Biochemist: The target is a DinB family protein from Bacteroidota.

Target sequence: MITQSIGRLLYLCDIIPGLLQKISAEDFAIKSNPAKWSKKELLGHLIDSAANNHHRFIRARYEDVPTIFYDQNKWNELSHYNEMDPKQLIQFWVNYNKHLAFLMNFLSEDDLKRECQTANEQVFSLEFFCTDYVTHLEHHLHQLVDYD

Starting minibinder sequence: MDFEDLEDVLEYFLDEEDDEAIDLYYHYYDDGGEAMREKRIELSNKYKNGEIDIDELEDELDRFHDNEFM

Folding the sequences together gives this model.
């Protein structure tokens, strides 16, 4: 059952953009530790994760246990999120996640039992991926902004 | 002295009253499969032994989880 995950994701889409907009452009892009992502790059990672899960939510419905993963460091490096306009980046995150929430509403009980394979050849249901997506999205969001 | 399961990990963090490690432990749920379980045990041992600090423990857990599930 993913009703709580959908509701939480939509709530985050409502409250997080205003909080992110309060981060100064300097703080948003700063890379004090070059081995770590800036806050902008971390938000970009969440957009890439949305793209990867977009594939899962569609492809698992018509492919048999598709293998779906990506190279998160390469995607971050080649996406140049630190060079993006902050407002454009935030709006992209919002719009893509609203779209994922919309798609999740169409997943039937049978769809939720369909499975994807991970990079380490583990197999999990769409229900797991939906729940985990929102839980771990919040883990990263708490690294960016304070909220309940 | 190395942890062999997640129950020992939690017990150690609770005994040490390590609130940050306890919070991080509960963030990662048990249903992430055997690969996630093994990584959590491995990284928790490194943390206990002083090989990595709490920020490095979080970073490594996030990286492994994200590569697998995000």

Structural biologist: Every structure and outcome here is a computed prediction, not a measurement.

Biochemist: Step 1 makes D31→Y and H65→Y in the binder. Should I worry about binding?

Structural biologist: Yes, it is predicted to worsen greatly. Loop residue D31 only grazes the target's F124 and F128, while H65, in helix 4, hydrogen-bonds to target D132 and rests against H136. The variant has no reliable pose, so its contacts are unknown. The starting design stays.

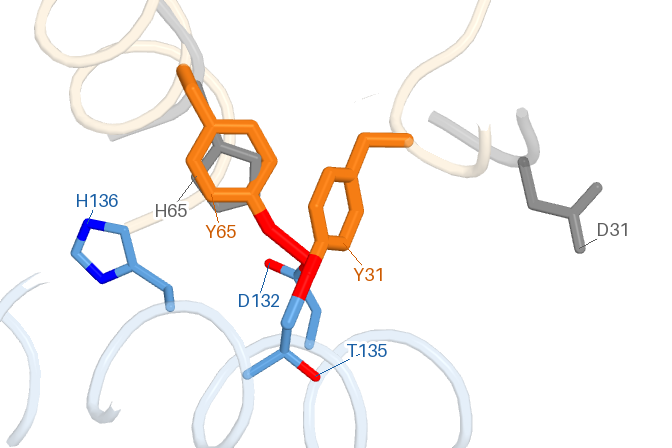
Binder substitutions H65→Y and D31→Y, with old side chains in gray, new ones in orange, and target D132, T135 and H136 in blue. Dashes in these pictures mark polar contacts in a single prediction; some don't hold up in repeat predictions, and the text doesn't count them.

Biochemist: Evaluate step 2, E68→Q with F69→I, both in helix 4.

Structural biologist: Predicted affinity falls sharply. E68 hydrogen-bonds to the target's T118, N120 and Q122, and binder F69 lies against target T118, F124 and F128. Losing either the carboxylate or the aromatic ring could matter, but the variant cannot be placed with confidence.

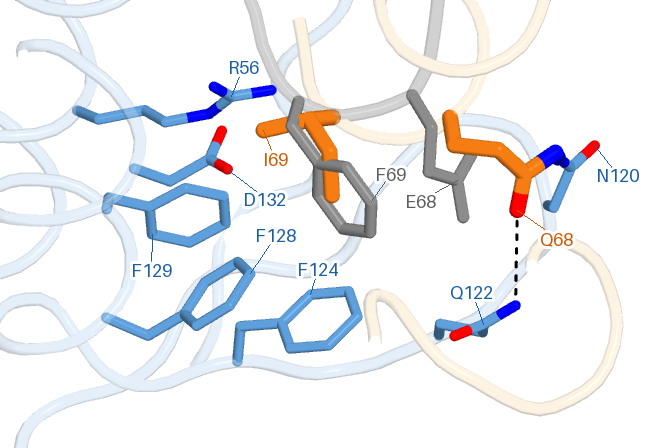
Binder F69→I and E68→Q, with target R56, N120, Q122, F124 and F128.

Biochemist: With D62→N and D66→N in step 3, does the binder hold on any differently?

Structural biologist: Yes, it is expected to lose much of its hold. In helix 4, D62 hydrogen-bonds to target H139 and Q143, and D66 to target H45 and H140. No dependable pose emerges with the neutral amides, which suggests these histidines favor at least one carboxylate.

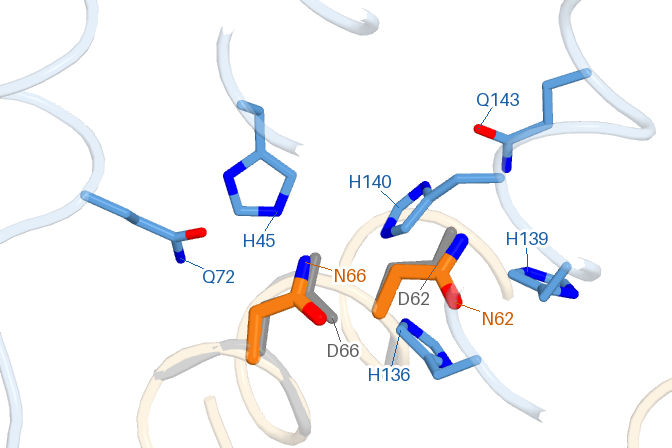
Binder D66→N and D62→N laid onto the earlier pose, with target H45, H139, H140 and Q143.

Biochemist: Does step 4, E68→T with F69→H, improve affinity?

Structural biologist: No, computed affinity drops steeply, and the pose is uncertain. Threonine may be too short for glutamate's bonds around target N120, and histidine too polar for target F124 and F128. Either could be responsible.

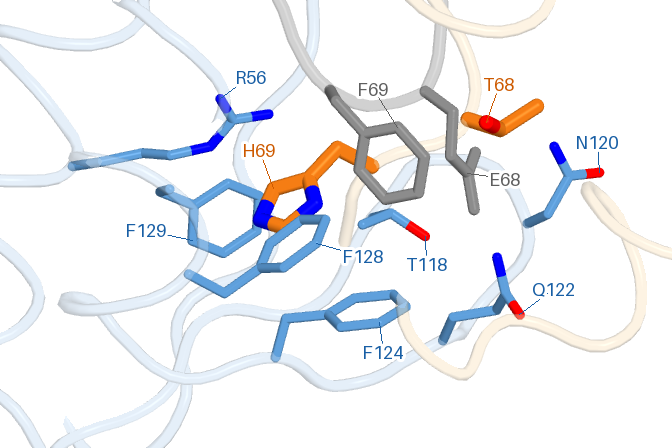
Binder F69→H and E68→T laid onto the earlier pose, with target T118, N120, Q122, F124 and F128.

Biochemist: Step 5 is G33→H with M70→T. Is there cause for concern?

Structural biologist: Yes, predicted binding is far weaker, with no trustworthy pose. Loop residue G33 only brushes target Q122 and F124, whereas the terminal M70 nestles against target S49, H136 and H140. Threonine may lack methionine's reach, though replacing a flexible glycine could also hurt.

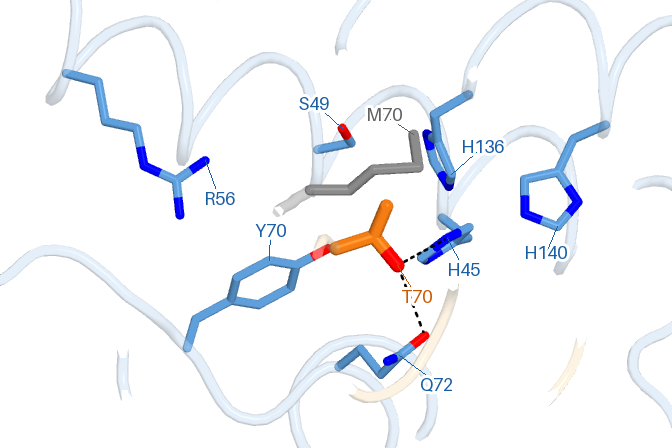
Binder M70→T, with target H45, S49, H136 and H140.

Biochemist: What is the effect of step 6, F64→L with F69→L?

Structural biologist: Modelled affinity decreases greatly. F64, also in helix 4, hardly meets target N120, so I suspect the loss of binder F69's ring from the target's aromatic patch. With paired substitutions and no reliable placement, that remains an inference.

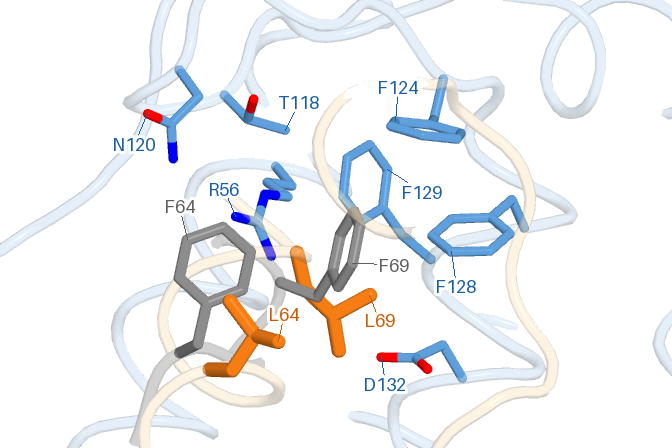
Binder F69→L and F64→L laid onto the earlier pose, with target T118, N120, F124 and F128.

Biochemist: If step 7 swaps in G33→N and D62→M, does the grip change?

Structural biologist: Yes, the predicted grip is far looser, and the pose is unresolved. Methionine cannot reproduce D62's hydrogen bonds to target H139 and Q143. The loop also loses G33 again, so the cause may lie at either site.

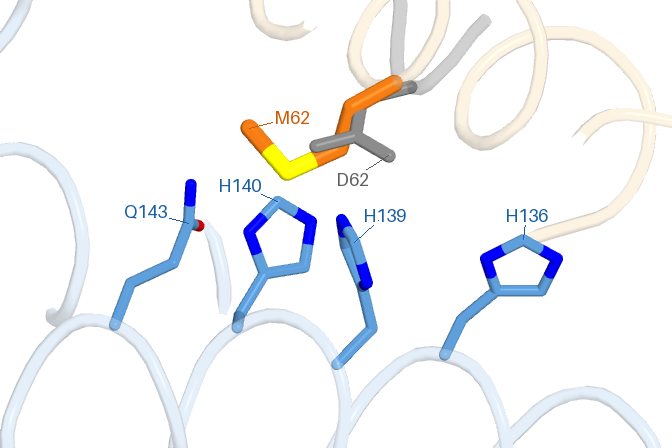
Binder D62→M, with target H136, H139, H140 and Q143.

Biochemist: Tell me whether step 8, G32→I with E68→Q, improves affinity.

Structural biologist: No, predicted affinity drops, though less than in step 2. The backbone of loop residue G32 hydrogen-bonds to target Q122, also a partner of E68. A bulkier loop or the missing charge might disturb that arrangement, but there is no firm pose to show it.

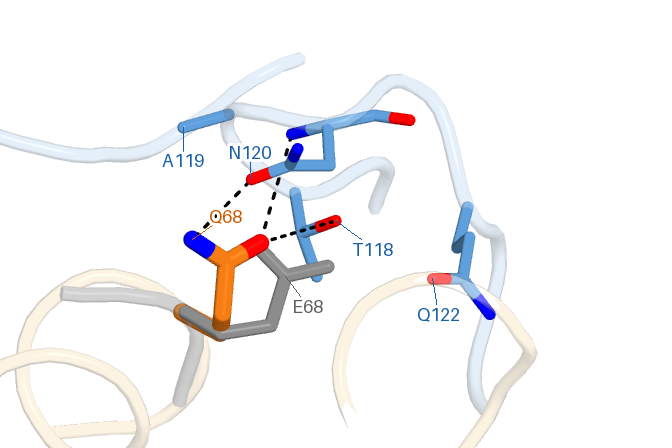
Binder E68→Q, with target T118, A119, N120 and Q122.

Biochemist: Step 9 pairs D31→R with H65→Y. Should I be worried?

Structural biologist: No, binding is predicted to improve. Where D31 made little contact, R31 forms a salt bridge with target D132. Y65 keeps histidine's hydrogen bond to target D132 and its contact with H136, and now packs against D132 too. Binder F69 gains target F129, while E68 stops packing against target T118.

Step 1 differs only at position 31, so arginine beats tyrosine there, plausibly through its charge. Whether Y65 itself helps is unknown. Both carry forward in the best design so far.

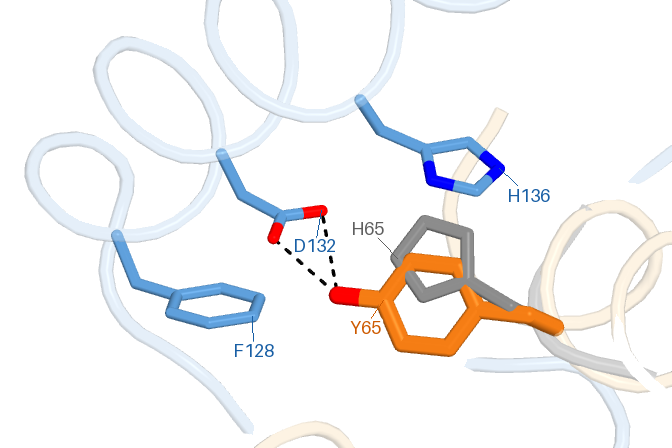
Binder H65→Y, with target F128, D132 and H136.

Biochemist: Evaluate step 10, E58→I with F69→Q, on that design.

Structural biologist: Computed affinity decreases sharply, leaving no credible pose. Isoleucine cannot make the hydrogen bond from E58, in helix 4, to target Q143. Glutamine also seems a poor match for the target's F124, F128 and F129.

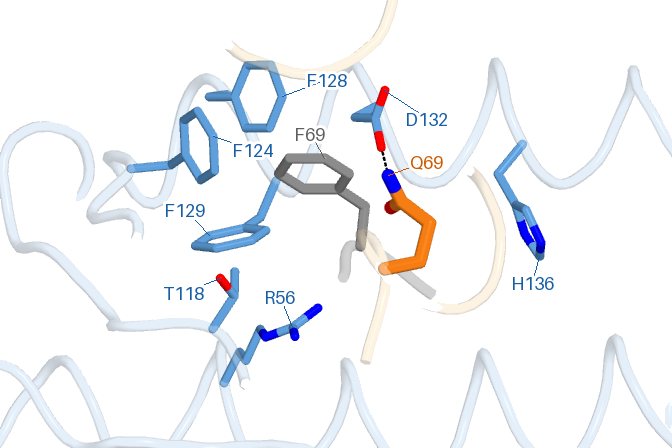
Binder F69→Q, with target T118, F124, F128 and F129.

Biochemist: Does the binder hold on differently with step 11, H27→R and D59→E?

Structural biologist: Not really, the prediction is about the same. In helix 2, R27 still leans on target H139 but lacks histidine's hydrogen bond to target H136. In helix 4, E59 preserves the charge and the salt bridge to target K36. Binder E58 and D62 lose their bonds to target Q143, and D62 its packing against H140, at no evident net cost. Neither substitution is kept.

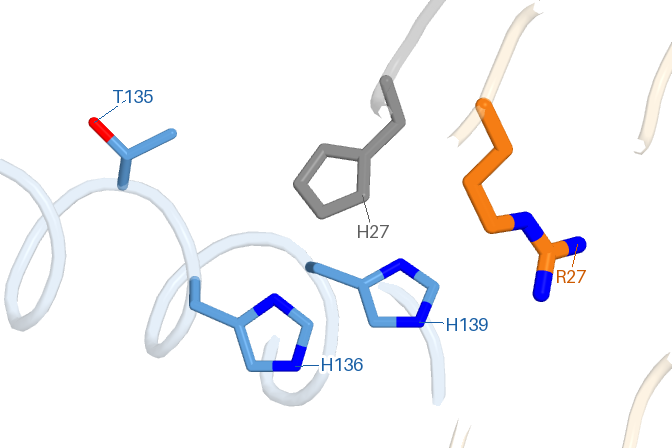
Binder H27→R, with target T135, H136 and H139.

Biochemist: Is affinity improved by step 12, H27→Y with A35→R?

Structural biologist: No, it is predicted to drop. Y27 lies against target T135 and H139 without the bond to H136. In helix 3, R35 trades alanine's packing against target Q122 for a hydrogen bond to N120. Binder Y28 and Y65 also come away from target H136, so poorer coverage of that histidine may contribute.

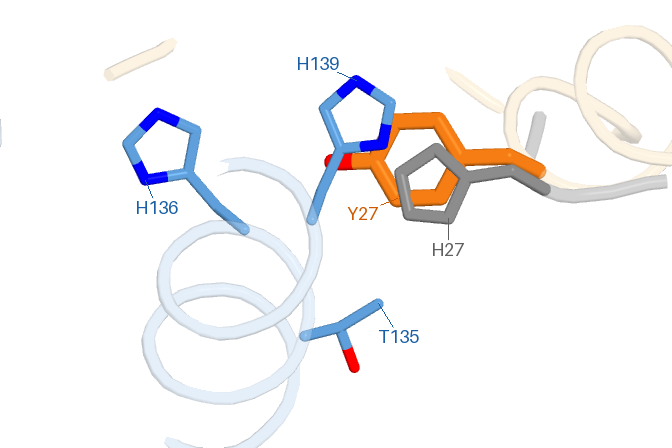
Binder H27→Y, with target T135, H136 and H139.

Biochemist: Step 13 brings A35→I and N67→S. Should those concern me?

Structural biologist: No, they are expected to enhance binding. Alanine packed only against target Q122, and the larger I35 reaches N120 as well. Position 67, in helix 4, only skims the target before and after. Binder E68 regains packing against target T118 and M70 adds contacts with target H45 and N53, although E68's backbone bond to target R56 and F69's contact with target F129 disappear. A snugger fit may explain the gain, but neither substitution is isolated. Both join the best design so far.

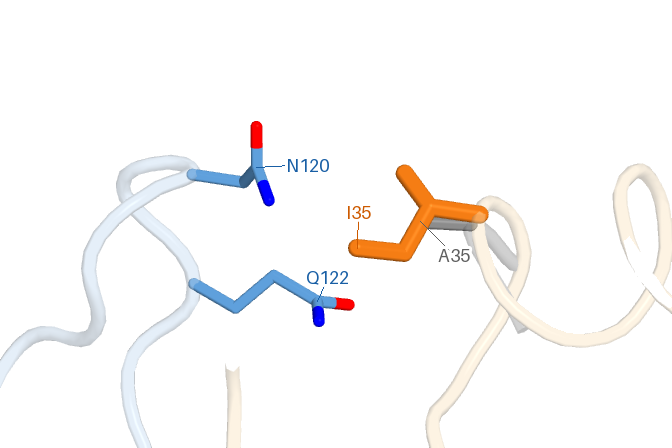
Binder A35→I, with target N120 and Q122.

Biochemist: Assess step 14, E68→N with M70→E.

Structural biologist: Predicted affinity decreases greatly. The shorter N68 loses the hydrogen bonds to target T118, N120 and Q122. E70 hydrogen-bonds to target H45 and still meets H136, but gives up methionine's packing against H45, S49 and H140. Binder F69 also leaves target F128, so the whole tail appears less well seated.

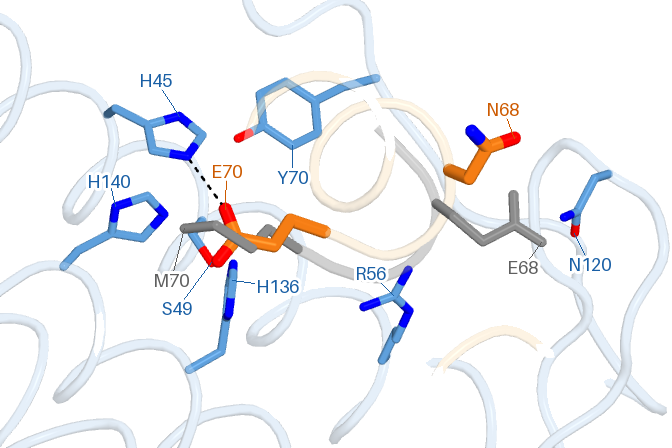
Binder M70→E and E68→N, with target H45, S49, N120, H136 and H140.

Biochemist: If step 15 swaps in D59→Q and E68→H, is the hold different?

Structural biologist: Yes, the modelled hold is much weaker. D59 scarcely reaches target K36 in this design, and Q59 packs against it. H68 rests on target N120 but makes none of glutamate's hydrogen bonds, which looks like the greater loss. Binder I35 and M70 also lose packing against target Q122 and H45, respectively.

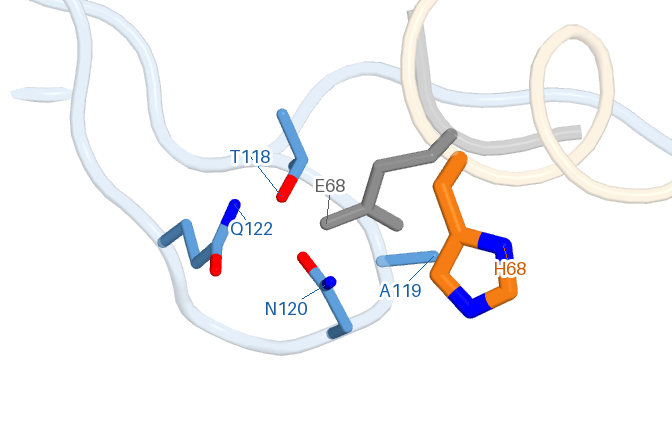
Binder E68→H, with target T118, A119, N120 and Q122.

Biochemist: Does step 16, D30→G with R40→F, improve affinity?

Structural biologist: Yes, predicted affinity improves. Neither loop position 30 nor position 40 in helix 3 touches the target consistently, before or after, so the contacts don't explain it. An effect on the binder's own fold is possible. Both are carried into the best design so far.

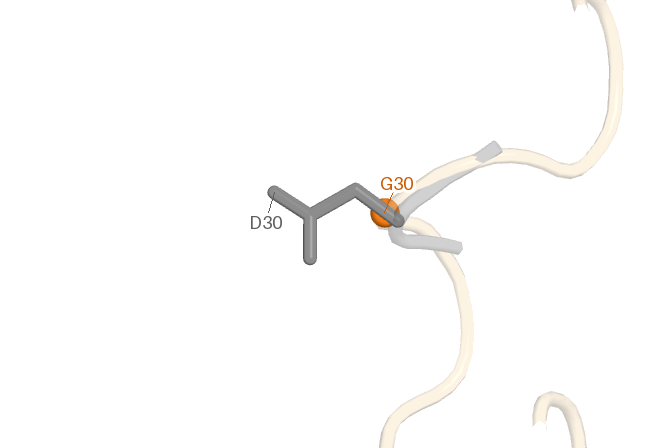
Binder D30→G, with no target residue close enough to be drawn.

Biochemist: Step 17 is E68→N with F69→Y. Need I worry about binding?

Structural biologist: Yes, it is predicted to worsen. N68 still bonds to target N120 but no longer to T118 or Q122. Y69 gains hydrogen bonds to target N120 and Q122 while losing contact with F128. The new polar contacts apparently fail to make up the difference.

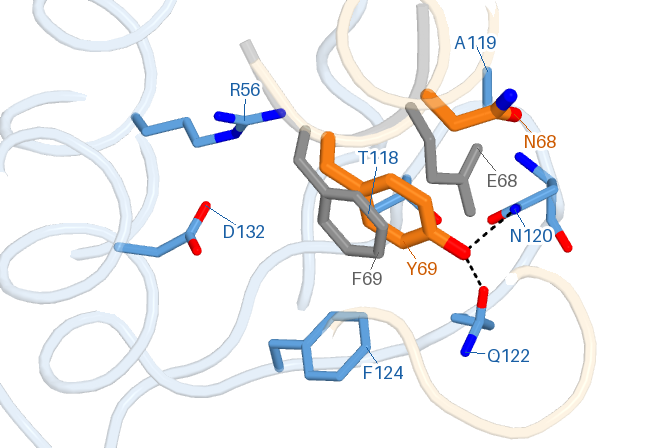
Binder F69→Y and E68→N, with target T118, N120, Q122 and F124.

Biochemist: Evaluate step 18, R63→N with E68→N.

Structural biologist: Computed affinity falls steeply. Position 63, in helix 4, keeps its backbone hydrogen bond to target Q72. N68 again holds only target N120, and binder M70 loses its backbone bond to target R56. Shortening E68 probably contributes, though removing arginine's charge may matter too.

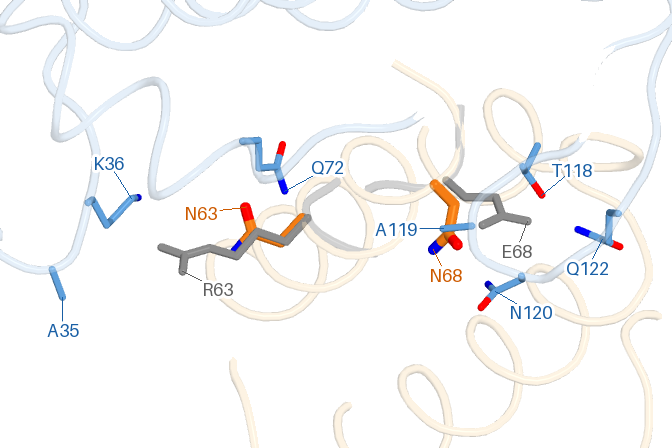
Binder E68→N and R63→N, with target Q72, T118, N120 and Q122.

Biochemist: With F3→E and F69→Y in step 19, does the binder hold on any differently?

Structural biologist: Yes, it is predicted to hold less well. Position 3, in a loop, has no lasting target contact either way. Y69 bonds to and packs against target Q122, retaining F124 and F128 but losing T118. The hydroxyl may shift the ring unfavorably, or F3→E may affect the binder's fold. Neither is kept.

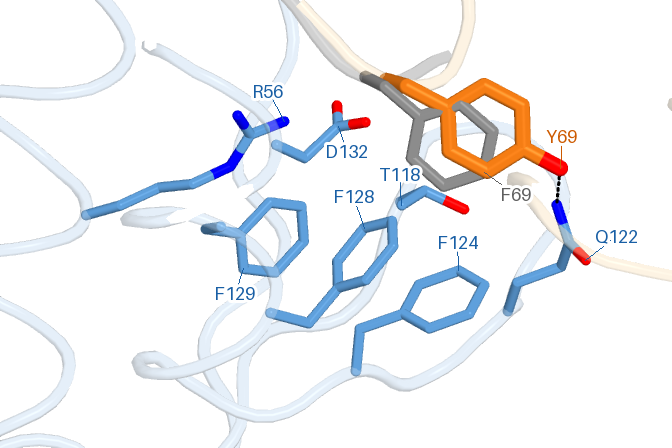
Binder F69→Y, with target T118, Q122, F124 and F128.

Biochemist: Which design is best overall?

Structural biologist: The one from step 16, predicted to bind far better than the start. It carries D30→G, D31→R, A35→I, R40→F, H65→Y and N67→S.

Final sequence: MDFEDLEDVLEYFLDEEDDEAIDLYYHYYGRGGEIMREKFIELSNKYKNGEIDIDELEDELDRFYDSEFM

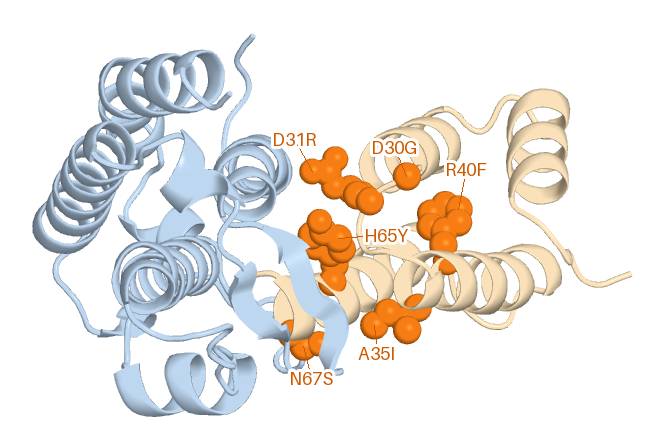
The final complex, with the target in pale blue, the binder in pale orange and the side chains that differ from the start as orange spheres.

Biochemist: What does this target want from a binder?

Structural biologist: The predictions favor an interface carried by helix 4 and the tail. They favor a long, acidic glutamate at 68 to bond with target T118, N120 and Q122, and phenylalanine at 69 against target F124 and F128. At 70, a flexible, nonpolar methionine fits among target H45, L46, S49, H136 and H140, with aspartates at 62 and 66 facing the target's histidine cluster.

Around that core, the favored design has a positive R31 and an aromatic Y65 at target D132, a hydrophobic I35 against target N120 and Q122, and H27 bonding to target H136. It also keeps G30 and F40, for reasons the contacts don't reveal.

The predictions argue against shortening or neutralizing E68, replacing binder F69 even with tyrosine, putting a short or charged residue at 70, or removing the acids at 62 and 66. Because the substitutions all come in pairs, these preferences are inferences, best supported at 68 and 69, where every variant tried is predicted to bind less well.